An exposed tryptophan, flanked by other aromatic side chains with charged residues around them, marks the binding site on this target, a DUF2947 family protein from Gammaproteobacteria. Every structure and every effect on binding described here was computed, not measured.

Target sequence: MNYTPLKEYRHAWFYHHKDMPVSAEDLEFIKPMTPARAYQLWTQMISKQSDDITELAKDDWASHSQTWVEEGAWQSAWDSESLDLPDSFNLYFSWDNQTVVYFCYGAEHIVETRWDVFRRCWKNFLFIDDSPILLGKKRKEVAQFFQNGSFRLGQRP

Starting minibinder, 65 residues long: MTLDQALDQFVFIAERIGRRVPRLEGAVKAGSSDAPITFKQIKDDVKTFGDKAEELEEAIKEARQ

Modelled complex:
Amino acid sequence: MNYTPLKEYRHAWFYHHKDMPVSAEDLEFIKPMTPARAYQLWTQMISKQSDDITELAKDDWASHSQTWVEEGAWQSAWDSESLDLPDSFNLYFSWDNQTVVYFCYGAEHIVETRWDVFRRCWKNFLFIDDSPILLGKKRKEVAQFFQNGSFRLGQRP
Amino acid sequence: MTLDQALDQFVFIAERIGRRVPRLEGAVKAGSSDAPITFKQIKDDVKTFGDKAEELEEAIKEARQ
Repeated sequence: MNYTPLKEYRHAWFYHHKDMPVSAEDLEFIKPMTPARAYQLWTQMISKQSDDITELAKDDWASHSQTWVEEGAWQSAWDSESLDLPDSFNLYFSWDNQTVVYFCYGAEHIVETRWDVFRRCWKNFLFIDDSPILLGKKRKEVAQFFQNGSFRLGQRP
Repeated sequence: MTLDQALDQFVFIAERIGRRVPRLEGAVKAGSSDAPITFKQIKDDVKTFGDKAEELEEAIKEARQ
């Protein structure tokens, strides 16, 4: 099995927060991976050496300074009543709405969704704000968010 | 909501506060601009924690009946 039903996902409550409601239509595209499928993707796309998103190995691409080409801040957008991500974040990705994206916060902890769903629901996803990496399927552009309210943008190999 | 679910959500927020408090302490000691951000995050967690505590209290009462 590649997915855990959202109703059975331990953190499904992130997407049912009273202050950050998620539409029924968007919930259908929030697809937590099974631990086995997540581990397969993690070792393929993030790290063969570390299971901890907050402590990647020196040889992992996300640890290389040349990977990252832009920085920004998400805290003020988070604190606003607007649902929008910062403009610099949105402008970096020329992905179409249906682009499959992966929100990666540990070797067994990956949630798949669509780019448009992530853009509407990013506040819900950032209940996990310590170093998660956002990847796009068949895309080189990447983002990483940090608990200090910052993000960085780059390209994976 | 089951008792296990209510407890799990309560524990999640408690543990996040527990990680953020030492970060706040370090940021304050260092004079870091991260301190106000971390403090705001903790305040938001405290509000959420209150909600989870109420849900857990109700789940405990129901389980004892």

In the starting model, the binder's first helix laid Q9, F12 and I13 against that tryptophan, target W13. Its second helix reached target Q75, D79 and K18, largely through polar side chains.

The first design combined F12A with K40R and ranked far lower than the start. Binder F12 had rested against target H11, W13, F14 and I128, while binder K40 had formed a salt bridge with target D79. The variant could not be placed reliably, so there were no new contacts to inspect. Alanine removes an entire ring whereas arginine keeps the charge, making F12A the likelier culprit, though this pair could not establish that.

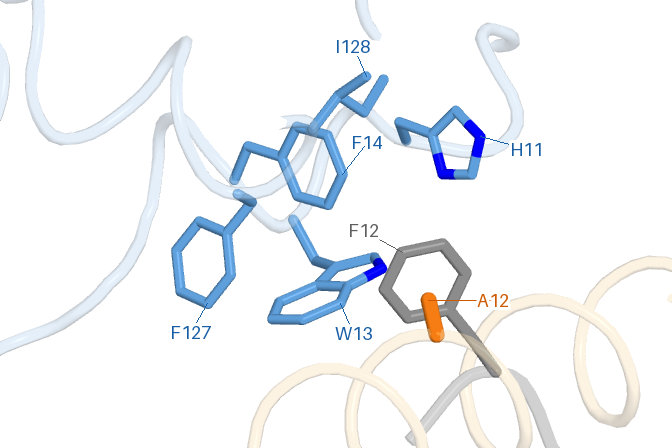
F12A is shown with target H11, W13, F14, F127 and I128, with the old side chain in gray, the new one in orange and target residues in blue. Throughout, dashed lines are the polar contacts of just the one model drawn; the text goes by what most predictions agree on, which may be fewer bonds.

Pairing Q9L with K40R was predicted to weaken binding. Binder Q9 had lain against target W13, and leucine might seem a natural partner for an indole ring, but no dependable pose emerged. Either that swap or a disturbed salt bridge to target D79 could have been responsible.

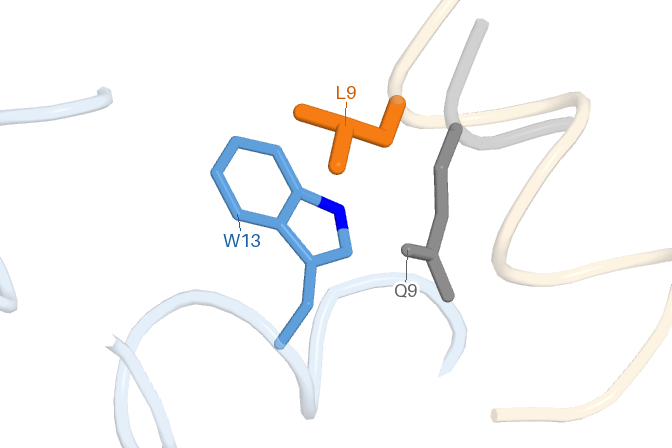
Q9L is shown beside target W13.

Q9I with K40R also gave a poorer predicted binder, again without a trustworthy pose. A branched hydrocarbon may have fitted beside target W13 less well than glutamine, or arginine may have met target D79 less well than lysine. Because K40R was present each time, the two explanations could not be separated.

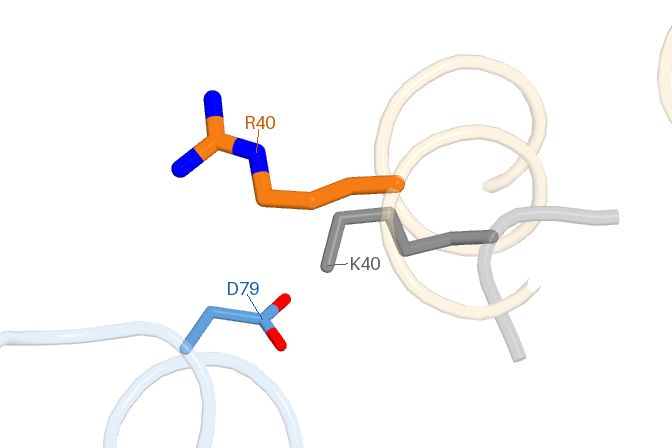
K40R is shown with target D79.

I13L alone was predicted to be harmless but no improvement, so the start remained the parent sequence. Leucine leaned on target W13 as isoleucine had, unsurprisingly for side chains of equal size and similar character. Elsewhere, a salt bridge appeared between binder K47 and target D19, while one between binder R23 and target D130 disappeared.

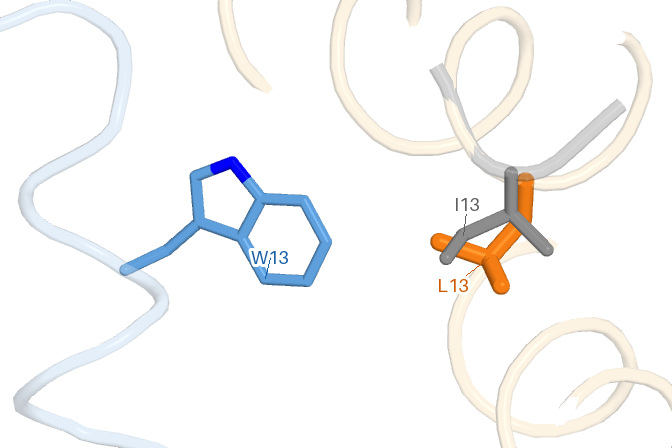
I13L is shown next to target W13.

Q9S with K43Q ranked higher and became the parent sequence. Serine kept the contact with target W13, and binder position 43, on the second helix, had no lasting target contact before or after. Binder Q5 gained hydrogen bonds to the backbone of target K7 and Y9, and binder D8 gained one to target H11, although binder R23 lost its bridge to target D130. A smaller residue at position 9 may have let the first helix settle closer, but neither change was tested alone.

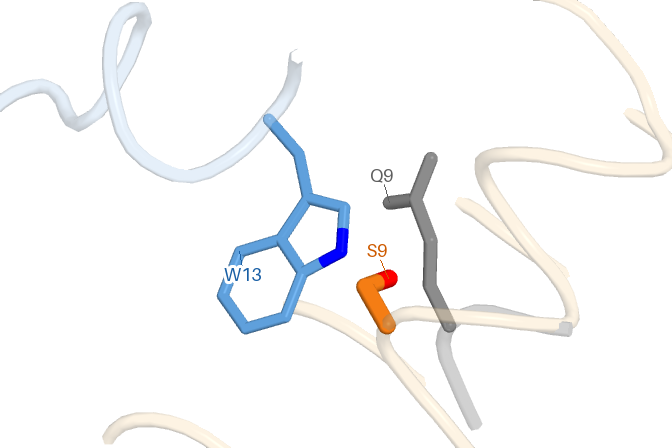
Q9S is shown beside target W13.

Q5I together with Q41D was computed to be strongly unfavorable. In the parent sequence, Q5 had hydrogen-bonded to the target backbone at K7 and Y9, and binder Q41 to target Q75 and the backbone of target Q147. The variant had no reliable placement. Isoleucine's side chain cannot form hydrogen bonds, and aspartate is shorter than glutamine and lacks its donor group, so either change could have removed a polar anchor.

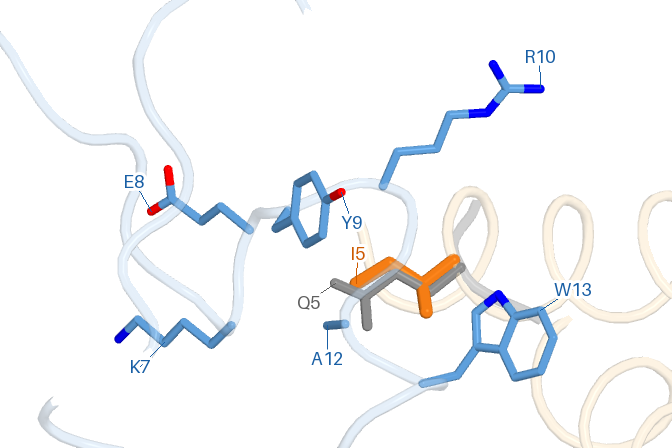
Q5I is shown with target K7, E8, Y9, R10, A12 and W13.

The design carrying D8A and F12V ranked far lower, and its position on the target was uncertain. Binder D8 had made a salt bridge with target R10 and hydrogen bonds with target H11 and W13. Binder F12 had nestled among target H11, W13, F14, F127 and I128. Alanine offers no carboxylate and valine cannot span the space of a phenyl ring, so both losses plausibly mattered.

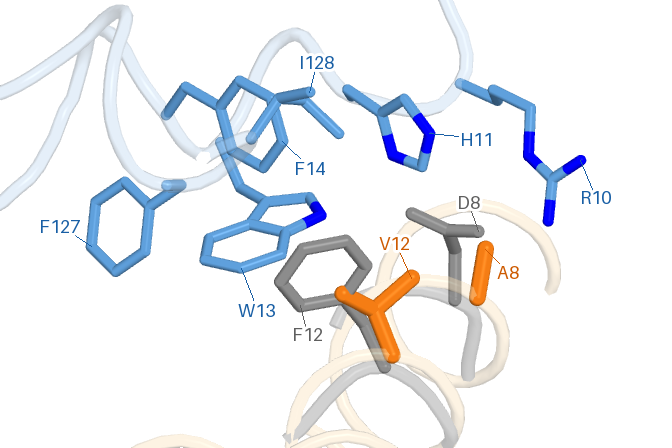
F12V and D8A are laid onto the earlier design's pose, with target R10, H11, W13, F14, F127 and I128.

Introducing S9Y and R16F was predicted to weaken binding greatly. Tyrosine still touched target W13, while binder position 16 traded a hydrogen bond to the backbone of target F127 for packing against target W78 and F127. The whole binder shifted: its R19 replaced its R20 as the partner of target D129, and its R23 left target Q147 for target Q75. The added rings found contacts, but apparently at the expense of a better overall fit.

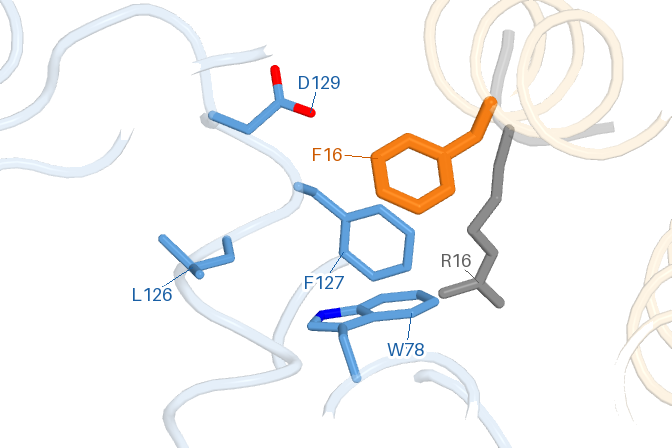
R16F is shown with target W78, L126, F127 and D129, with the old binder laid onto the new pose.

D8Y plus S9F made a much poorer predicted binder, for which no convincing complex was found. Tyrosine removed the charge that had paired with target R10, and phenylalanine put a large ring where serine had sat against target W13. Crowding and the loss of the aspartate's polar network were both reasonable explanations.

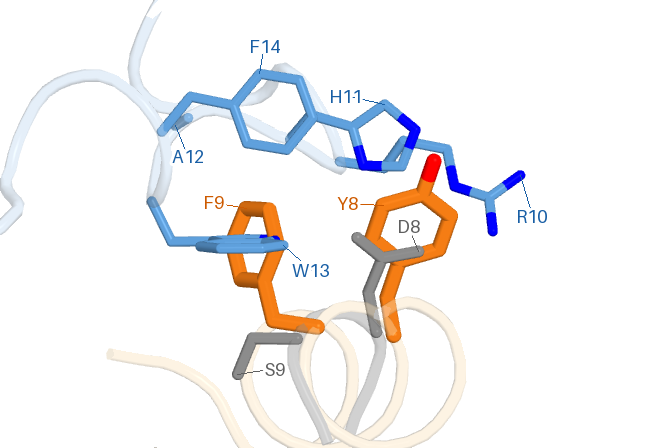
D8Y and S9F are laid onto the earlier design's pose, near target R10, H11, A12, W13 and F14.

F12A by itself ranked far lower than the parent sequence. Without the ring that had lain among target H11, W13, F14, F127 and I128, the binder had no well-defined pose. Here the cause was isolated, and it suggested that filling this largely aromatic patch was central to the interface. That also fitted the earlier pairs containing F12A or F12V.

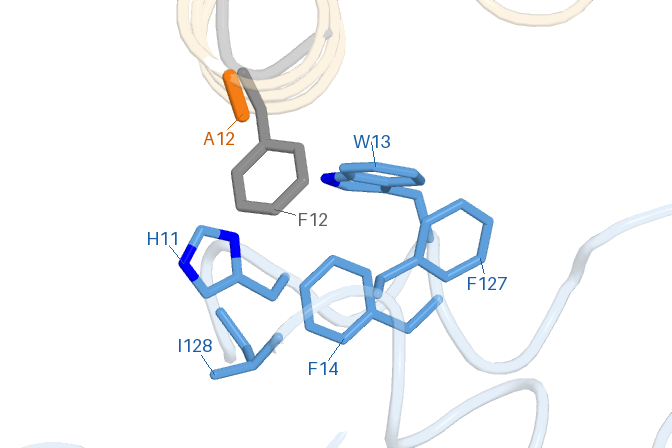
F12A is laid onto the earlier design's pose, among target H11, W13, F14, F127 and I128.

I13M with R20K was predicted to strengthen binding, and both changes were carried forward. Where isoleucine had touched only target W13, methionine also reached target F127. Lysine preserved the salt bridge from binder position 20 to target D129, and binder R16 gained a bridge to the same aspartate. A long, flexible nonpolar chain seems suited to lying between two rings, although the gain could have come from either change.

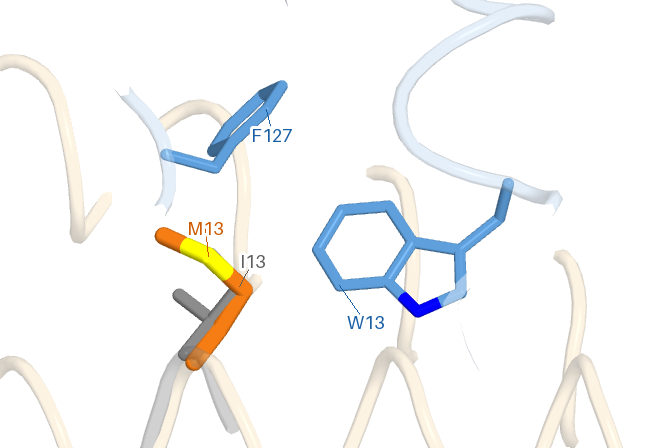
I13M is shown with target W13 and F127.

R19K left the ranking essentially unchanged and was not kept. Neither arginine nor lysine at this first-helix position held a steady contact with the target, and the charge stayed the same. Binder R23 picked up a hydrogen bond to the backbone of target Q147, with no evident benefit.

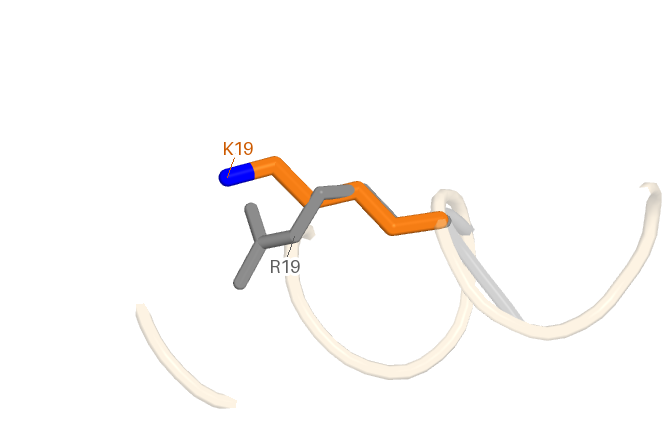
R19K is shown with no target residue close enough to be drawn.

The combination of D8S and R23E was predicted to be very harmful. Serine only grazed target R10, giving up the aspartate's salt bridge and its hydrogen bonds to target H11 and W13. Binder E23 still hydrogen-bonded to target Q147 but no longer lay against it as arginine had. New packing by the second helix against target W78, D79 and F127 evidently did not compensate. The loss at position 8 was the most visible, but reversing a charge near the target's acidic D129 and D130 may also have hurt.

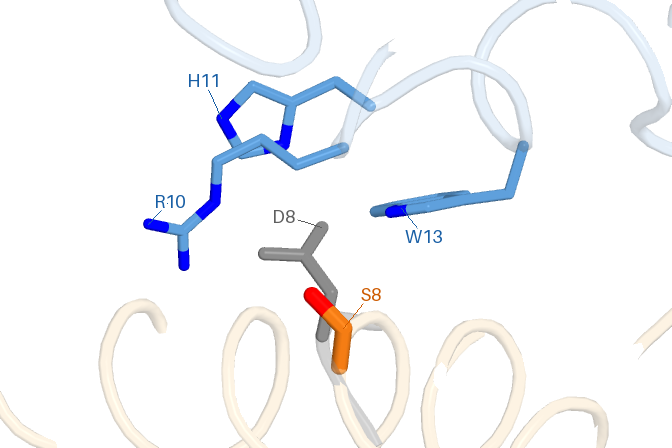
D8S is shown with target R10, H11 and W13.

T48I, a single change on the second helix, was computed to be favorable and joined the parent sequence. Threonine had only brushed target H17 and F127, whereas isoleucine packed against the latter. Binder K52 also gained a hydrogen bond to target H17. Isoleucine keeps threonine's branched shape but is larger and wholly nonpolar, which probably suited the phenyl ring.

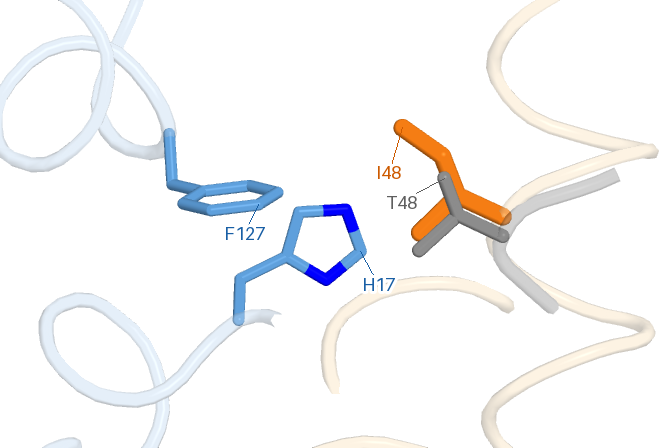
T48I is shown with target H17 and F127.

At the same position, I48Q ranked lower. Glutamine still contacted target F127 and made its own hydrogen bond to target H17, but binder K52 lost its bond to that histidine. Since both threonine and glutamine trailed isoleucine, this spot appeared to prefer a hydrophobic side chain, even over one that found a polar partner.

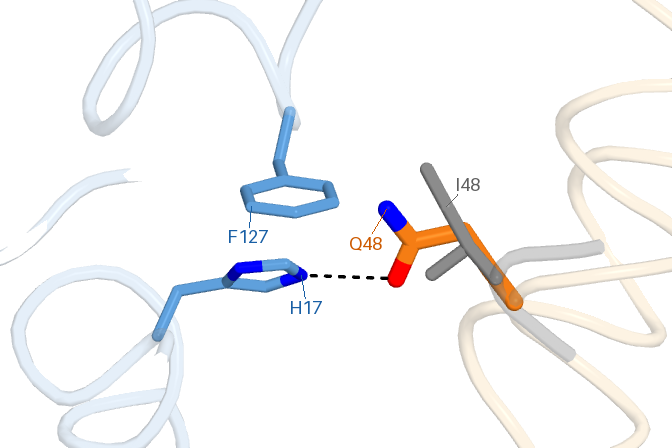
I48Q is shown with target H17 and F127.

D8M with R23E produced a poorer predicted binder. Methionine lay along target R10 but supplied neither the salt bridge nor the hydrogen bonds to target H11 and W13. Binder E23 hydrogen-bonded to target Q147, where arginine had bonded to the backbone and packed as well. Nonpolar contact seemed an inadequate substitute for the aspartate, though the effect of R23E could not be separated out.

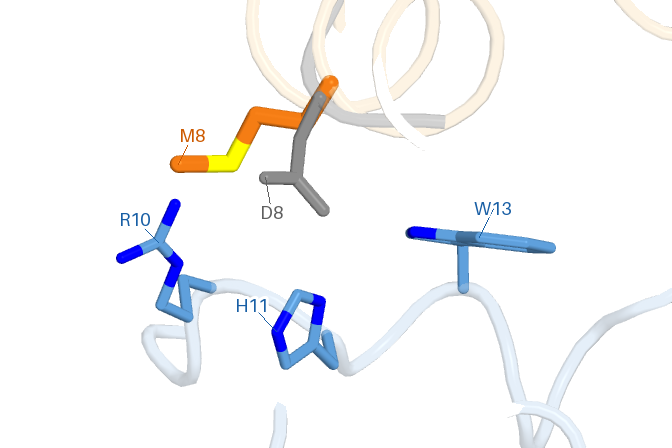
D8M is shown with target R10, H11 and W13.

The best design overall was the one that introduced T48I, which also carried Q9S, I13M, R20K and K43Q. It ranked far higher than the start, and its interface was predicted with confidence.

Final sequence: MTLDQALDSFVFMAERIGRKVPRLEGAVKAGSSDAPITFKQIQDDVKIFGDKAEELEEAIKEARQ

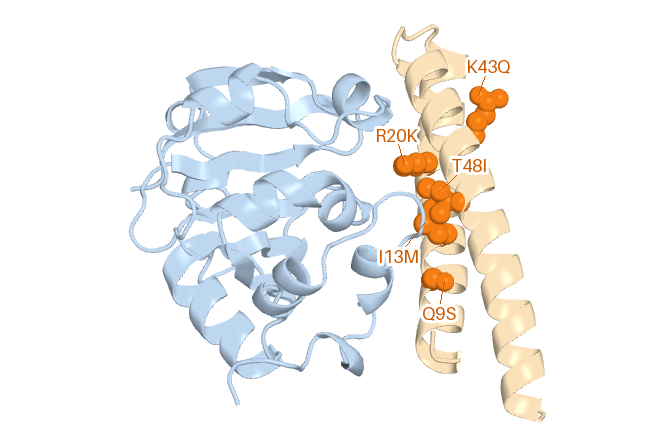
The final complex is shown with the target in pale blue, the binder in pale orange and the side chains that differ from the start as orange spheres.

Taken together, the predictions favored a binder built around F12, with its ring among target H11, W13, F14, F127 and I128, and a hydrophobic I48 against target F127. Single changes supported both. On the less direct evidence of paired changes, they favored a small serine at binder position 9 beside target W13, a methionine at 13 spanning target W13 and F127, and an aspartate at 8 engaging target R10, H11 and W13.

Around that core, the preferred models kept glutamines at binder positions 5 and 41 for hydrogen bonds to the target backbone, positive side chains at 16 and 20 facing target D129, and arginine at 23 against target Q147. They argued against shrinking binder F12 or making position 48 polar and, with the blame shared between paired changes, against replacing D8, putting bulky hydrophobic residues at 9, or giving up the surrounding hydrogen bond donors and positive charges.